The target is a helix-turn-helix domain protein from Methylophaga.

Target sequence: MQKKAKNRAEIIEQLKERMNSFKLTVTHDPLVPEWLAADMLRLKSDVFVEIVLLDDCPLKPIYKSGGRFYRLDDIAEFYETYE

Starting binder: SKRIEYLLETLDSYEAMLEKKKEENPEEIEEILRIVREIKSFAENNGGLDLEEIKDKVKELKESVDELFSEDDPDYYPVVNVVGFLYDYFKGLQ

Co-folded model of the target and the binder:
């Protein structure tokens, strides 16, 4: 399969489609639950957490409802640099 | 509470994901869905079941998921990550 660089807009739209497929609410500034954020980077959650909780990681969690959430825009930005 | 609402939303998302998988493995997915629905019923009753029994159900879920799904599946990561979330959720209850 040919690899191509995805621009941020393409990444955001794919992530929104993935949220919709799980019946998650997609608002103007969506918050992604951690289990799905890890999936968007093709990681198990525990590996994802080890990366994100490092002090120098630019992807910062938002704590609500007893869980960690991530802004979709922040995931898309991180995805560009992660791969 | 907001924690229970988040749990129920997560389980709803999980059911939606698993329903899409039924076309290829209907009997295996129905068994997994049965376990998910038992966990959902516990959350809706807010303490009608023994916490130890729910933890056993989450372990049963993990075993069934690990047997059916591999990294080749495009939904492998969310399927296993939700199980991890459930482990953490119920481990934190006392």
């Amino acid at each position: 399969m040919q690899k191509k660089a995805k621009n941020r807009a393409e990444i955001i739209e794919q992530l929104k489609e993935r949220m919709n497929s799980f019946k998650l609410t997609v608002t103007h500034d969506p918050l992604v639950p951690e289990w799905l954020a890890a999936d968007m980077l093709r990681l198990k959650s525990d590996v994802f957490v080890e990366i994100v909780l490092l002090d120098d990681c630019p992807l910062k969690p938002i704590y609500k409802s007893g869980g960690r959430f991530y802004r979709l825009d922040d995931i898309a930005e991180f995805y560009e640099t992660y791969e | 509470s907001k924690r229970i609402e988040y749990l129920l939303e997560t389980l709803d998302s999980y059911e939606a994901m698993l329903e899409k998988k039924k076309e290829e493995n209907p009997e295996e997915i129905e068994e997994i869905l049965r376990i998910v629905r038992e966990i959902k019923s516990f959350a809706e009753n807010n303490g009608g079941l023994d916490l130890e029994e729910i933890k056993d159900k989450v372990k049963e879920l993990k075993e069934s998921v690990d047997e059916l799904f591999s990294e080749d599946d495009p939904d492998y990561y969310p399927v296993v990550n939700v199980v991890g979330f459930l482990y953490d959720y119920f481990k934190g209850l006392q």

Every structure and outcome here comes from prediction, with no affinity measured.

## Design 1

A16D/M17H is predicted to be severely damaging. In the starting binder, our initial template, these helix 1 residues touch the target: Ala16 meets Lys23, and Met17 meets Phe22. The variant cannot be placed reliably. Histidine may be a poor substitute for flexible, nonpolar methionine beside an aromatic ring, but either change could be responsible.

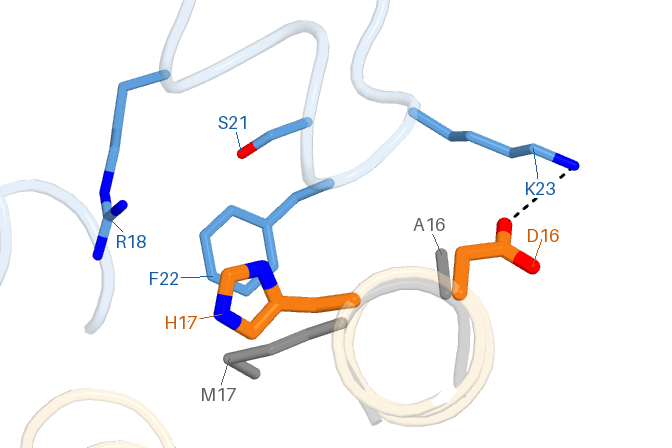
A16D/M17H near target Arg18, Ser21, Phe22 and Lys23, with old side chains gray, new ones orange and target residues blue. Each close-up shows one of several predicted models, with close polar atoms joined by dashes; the text counts only contacts that most of the models share.

## Design 2

With E31R/P78A, predicted affinity decreases sharply. Binder Pro78, in helix 4, rests against target Phe22, Trp35 and Asp39. The variant sits differently, and Ala78 loses those contacts. Position 31, in helix 2, makes no consistent contact as either residue, so we cannot tell which change moves the binder.

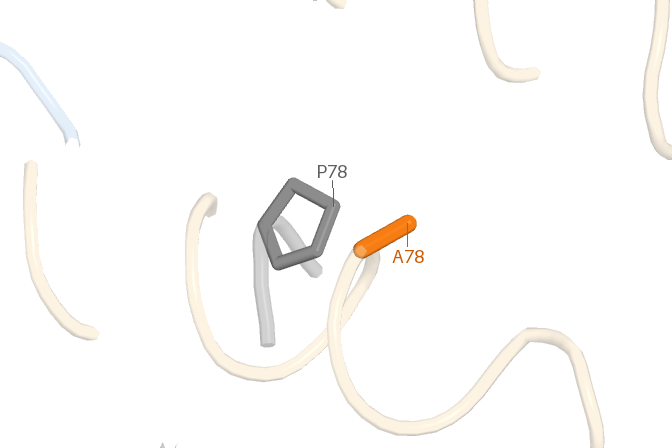
P78A, with the old binder laid onto the new pose and no target residue near enough to draw.

## Design 3

K2L/R3L underperforms badly in silico. At the start of helix 1, Leu2 touches target Ser65 as lysine did, and Leu3 settles against Gly66, which arginine only grazed. Meanwhile, binder Tyr6 loses Ser65. This small, polar target loop may offer leucines little to bury against.

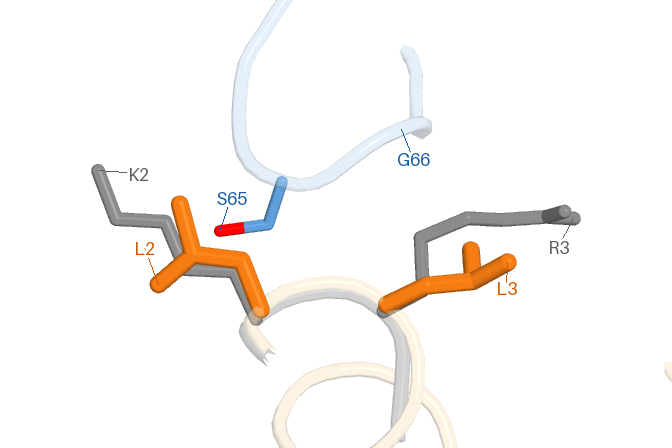
K2L/R3L beside target Ser65 and Gly66.

## Design 4

A16G/N81S is far inferior by the score. Binder Asn81, in helix 4, hydrogen-bonds to the backbone of target Trp35, Leu43 and Ser45, bonds further with Ser45, and touches Lys44. The variant has no dependable placement. Serine is probably too short to reproduce that network, while glycine removes the methyl group facing target Lys23 and could loosen helix 1.

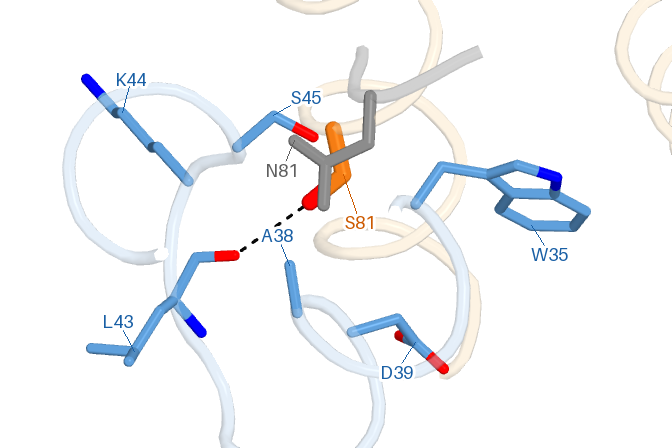
N81S among target Trp35, Ala38, Asp39, Leu43, Lys44 and Ser45.

## Design 5

T10F/D75V is predicted to diminish binding greatly. In the template, helix 1's Thr10 lies against target Trp35, and helix 4's Asp75 forms a salt bridge with target Arg18. No convincing complex emerges for the variant. Valine cannot supply the charge, and phenylalanine may crowd the tryptophan.

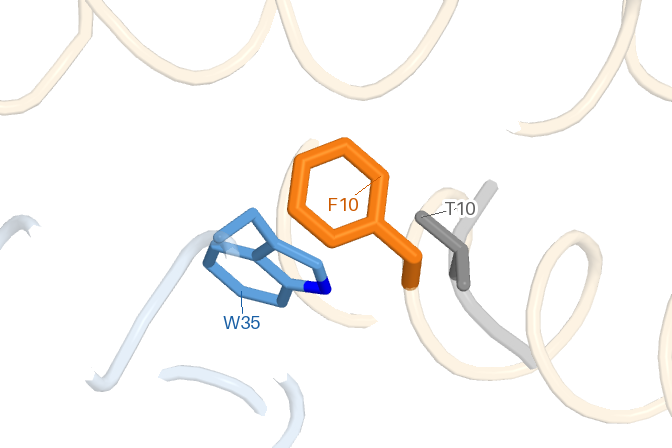
T10F beside target Trp35, with the variant laid onto the earlier design's pose.

## Design 6

K2E/K55I is predicted to be advantageous, and becomes the template. Glu2 touches target Ser65 just as lysine did, while position 55, in helix 3, has no regular target contact before or after. These contacts do not explain the gain. Glutamate often stabilizes the beginning of a helix, but its contribution cannot be separated from the isoleucine's.

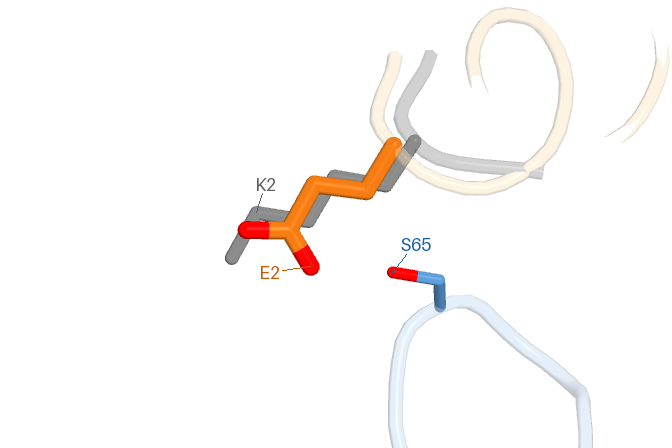
K2E next to target Ser65.

## Design 7

For R3Y/Y6R, predicted affinity decreases steeply. Tyr3 keeps the arginine's contact with target Gly66 and adds Ser65. However, binder Tyr6 spanned target Pro33, Ser65 and Phe69, and Arg6 retains only Phe69. A broad aromatic ring plausibly covers this partly nonpolar patch better than a slender, charged chain.

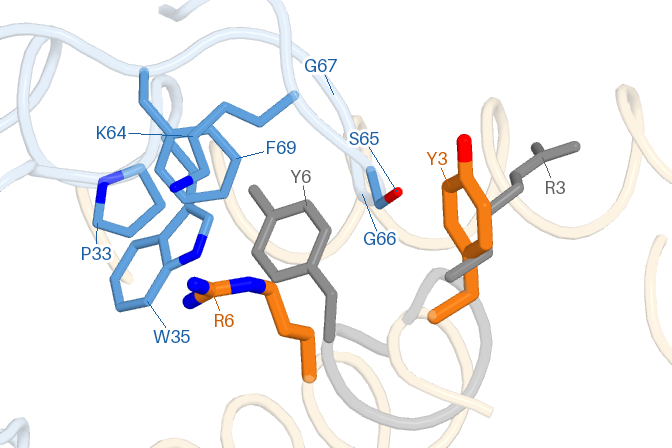
R3Y/Y6R near target Pro33, Ser65, Gly66 and Phe69.

## Design 8

Y76E/N81W is predicted to be highly damaging. The template's Tyr76, in helix 4, leans on target Lys44 and hydrogen-bonds to it. Glutamate could in principle pair with that lysine, but the variant's position is unresolved. Tryptophan at 81 is probably too bulky and lacks the amide that engages the target backbone. Both a smaller and a larger replacement for Asn81 have now fared poorly, though neither was tested alone.

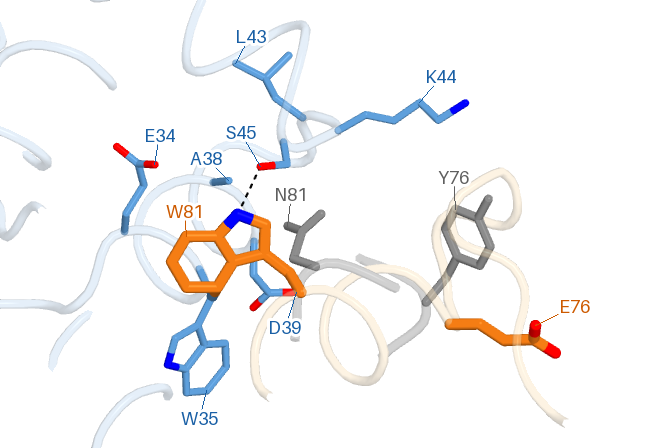
Y76E/N81W near target Trp35, Leu43, Lys44 and Ser45.

## Design 9

S13D/V82L falls far below the template by the score. Binder Ser13, in helix 1, touches target Phe22 and Trp35 and hydrogen-bonds to the Phe22 backbone. Val82 meets Trp35 from helix 4. With no trustworthy placement for the variant, we can only infer that a charge between aromatic rings is costly, or that leucine needs too much room.

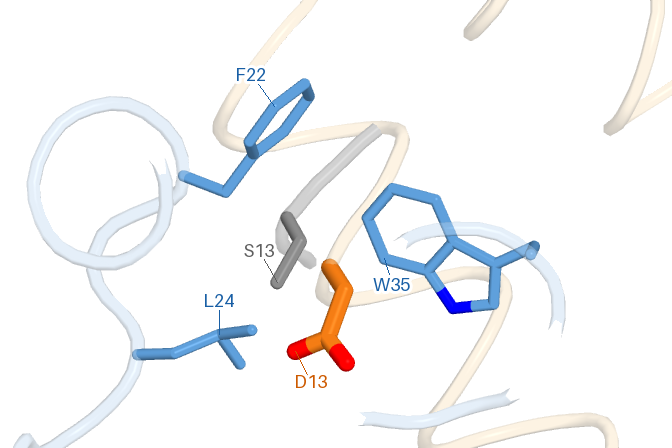
S13D near target Phe22, Leu24 and Trp35.

## Design 10

Y6M/Y77H strongly underperforms in silico. Like arginine before it, Met6 keeps target Phe69 but loses Pro33 and Ser65. In helix 4, His77 preserves the tyrosine's contacts with target Arg42, Leu43 and Lys44 and adds a hydrogen bond to the Arg42 backbone, but misses Asp39.

Binder Pro74 also loses its backbone hydrogen bond to target Arg18, and Pro78 loses Trp35. The added bond apparently cannot make up for the reduced coverage.

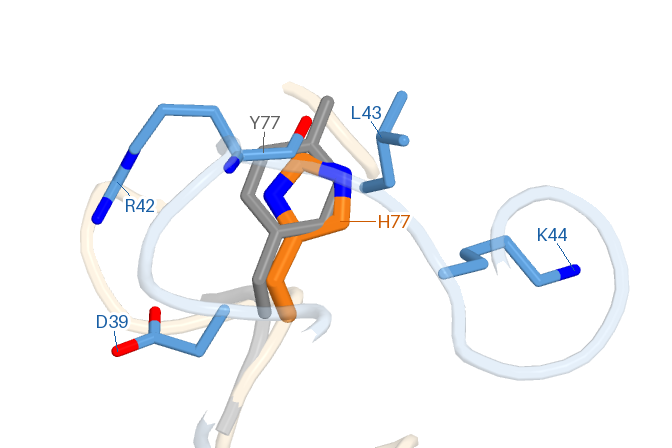
Y77H beside target Asp39, Arg42, Leu43 and Lys44.

## Design 11

P78A/G84D is predicted to boost binding, and both changes join the template. Ala78 retains proline's contacts with target Phe22, Trp35 and Asp39, and gains a backbone hydrogen bond to Asp39. That makes chemical sense, since alanine has the backbone NH that proline lacks. Binder Tyr76 gives up its hydrogen bond to target Lys44.

Position 84 makes no lasting target contact, although replacing glycine may steady helix 4. P78A fared poorly alongside E31R on the earlier template, so context appears to matter, and neither change here earns sole credit.

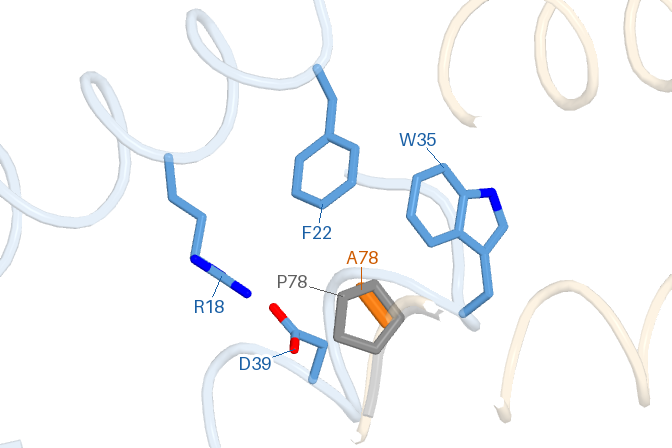
P78A near target Arg18, Phe22, Trp35 and Asp39.

## Design 12

S13A/S70D is predicted to be tolerated, scoring about level with the template, which stays. Ala13 still touches target Phe22 and Trp35, but loses serine's hydrogen bond to the Phe22 backbone. Binder loop position 70 has no persistent target contact either way. A compact fit at 13 may matter more than the hydroxyl.

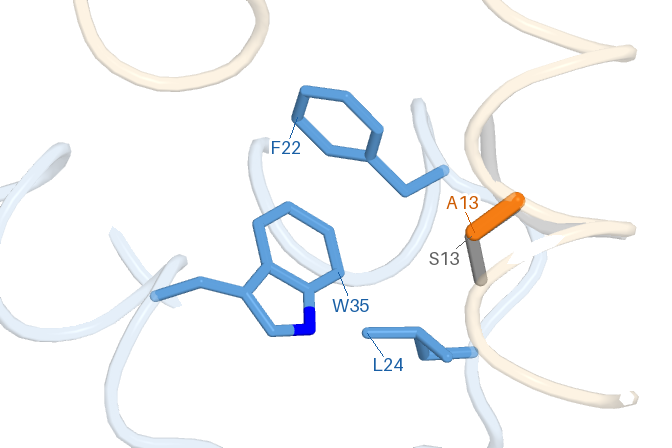
S13A near target Phe22, Leu24 and Trp35.

## Design 13

A16K/A78K is predicted to diminish binding drastically. Lys16 only brushes target Lys23, as alanine does in this template. Lys78 keeps Phe22 and the backbone bond to Asp39, adds a salt bridge with Asp39, and trades Trp35 for Leu36. It also brings positive charge close to target Arg18.

Binder Asp75 and Pro74 both lose their bonds to Arg18, and Ser13 loses Trp35, although Phe85 now reaches it. The long, charged lysine likely disrupts more than its salt bridge repays.

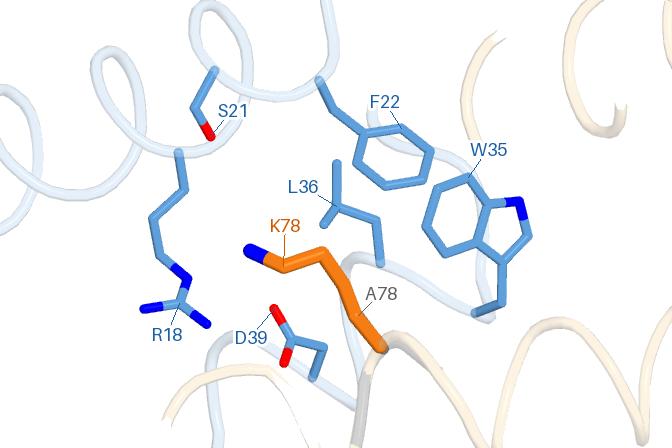
A78K among target Arg18, Phe22, Trp35, Leu36 and Asp39.

## Design 14

S13A/D88S leaves predicted affinity essentially unchanged, and is not carried forward. Again, Ala13 holds its place against target Phe22 and Trp35 without the hydrogen bond. Neither aspartate nor serine at 88, in helix 4, consistently engages the target.

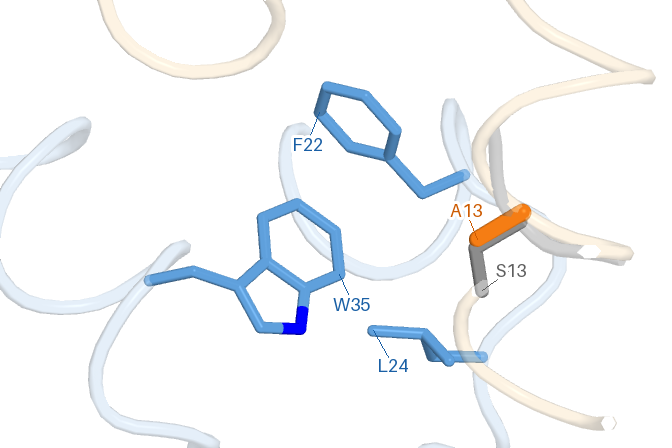
S13A beside target Phe22, Leu24 and Trp35.

## Design 15

S13A/Y87M performs on a par with the template in silico, so the template stands. Ala13 makes the same aromatic contacts, and position 87, in helix 4, finds no stable target partner as either residue. Similar results with different accompanying changes strengthen the inference that serine's hydrogen bond is dispensable.

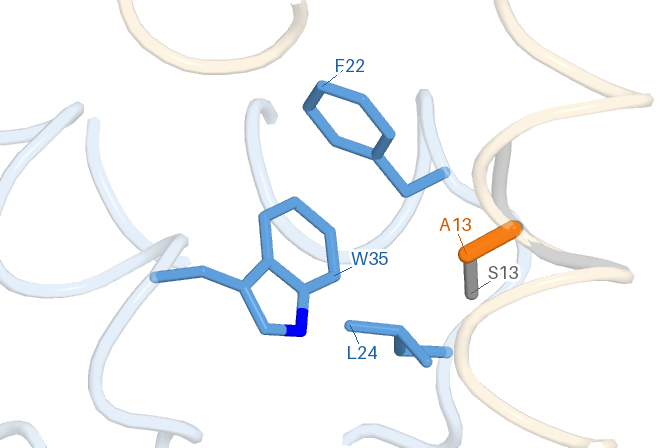
S13A with target Phe22, Leu24 and Trp35.

## Design 16

Y6V/S13Y is inferior by the score. Val6 keeps target Phe69 and picks up Gly66, but loses Pro33 and Ser65. Tyr13 touches target Leu24 instead of Phe22 and Trp35, and the hydrogen bond disappears. Tyrosine seems too large for the space serine and alanine occupy, while valine may be too small to replace the ring at 6.

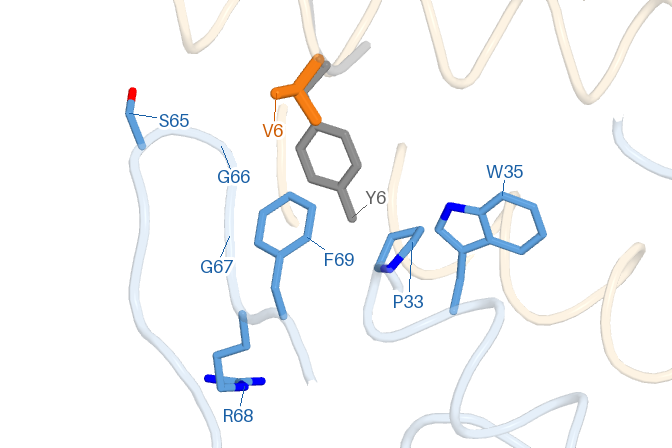
Y6V near target Pro33, Ser65, Gly66 and Phe69.

## Design 17

With A16S/V82E, predicted affinity decreases. Ser16 makes fuller contact with target Lys23 than alanine did, and Glu82 still touches target Trp35. The contacts alone do not account for the loss, though a carboxylate plausibly suits the tryptophan's surface less well than valine does.

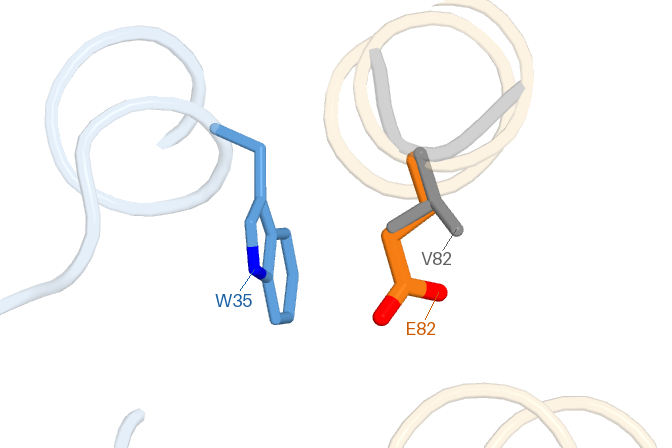
V82E against target Trp35.

## What the target wants

The best design overall is design 11, carrying K2E/K55I/P78A/G84D. It is far superior to the starting binder by the score, and its interface is predicted with confidence.

Final binder: SERIEYLLETLDSYEAMLEKKKEENPEEIEEILRIVREIKSFAENNGGLDLEEIIDKVKELKESVDELFSEDDPDYYAVVNVVDFLYDYFKGLQ

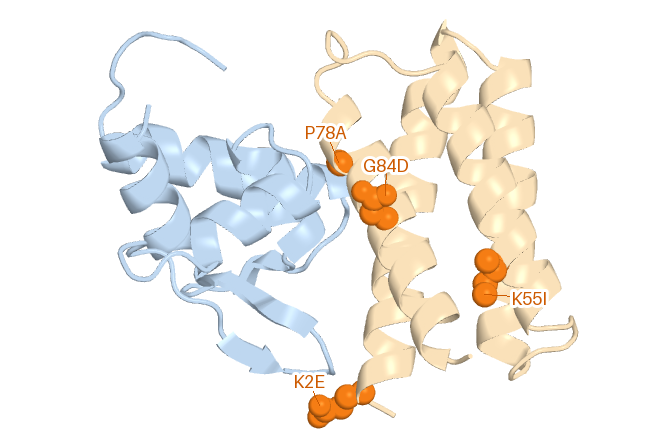
The final complex, with the target pale blue, the binder pale orange and side chains that differ from the start as orange spheres.

Because changes came in pairs, preferences at individual positions remain inferences. The predictions favor compact, uncharged side chains around target Phe22 and Trp35: threonine at binder position 10, serine or alanine at 13, alanine at 78 and valine at 82, with Met17 also covering Phe22. Ala78 additionally offers its backbone NH to target Asp39.

They favor keeping the binder's aromatic rings, with Tyr6 across target Pro33, Ser65 and Phe69, Tyr77 along Asp39 and Arg42 to Lys44, and Tyr76 against Lys44. The favored polar anchors are Asn81, whose amide engages the target backbone, and Asp75, which pairs with target Arg18. The backbone of binder Pro74 supports these by bonding to Arg18 and Arg42.

The predictions disfavor bulk or charge in the Phe22 and Trp35 region, positive charge near Arg18, leucines at binder positions 2 and 3, and replacing Tyr6 or Asn81. A new hydrogen bond or salt bridge appears to be a poor trade when it comes with the loss of established contacts nearby.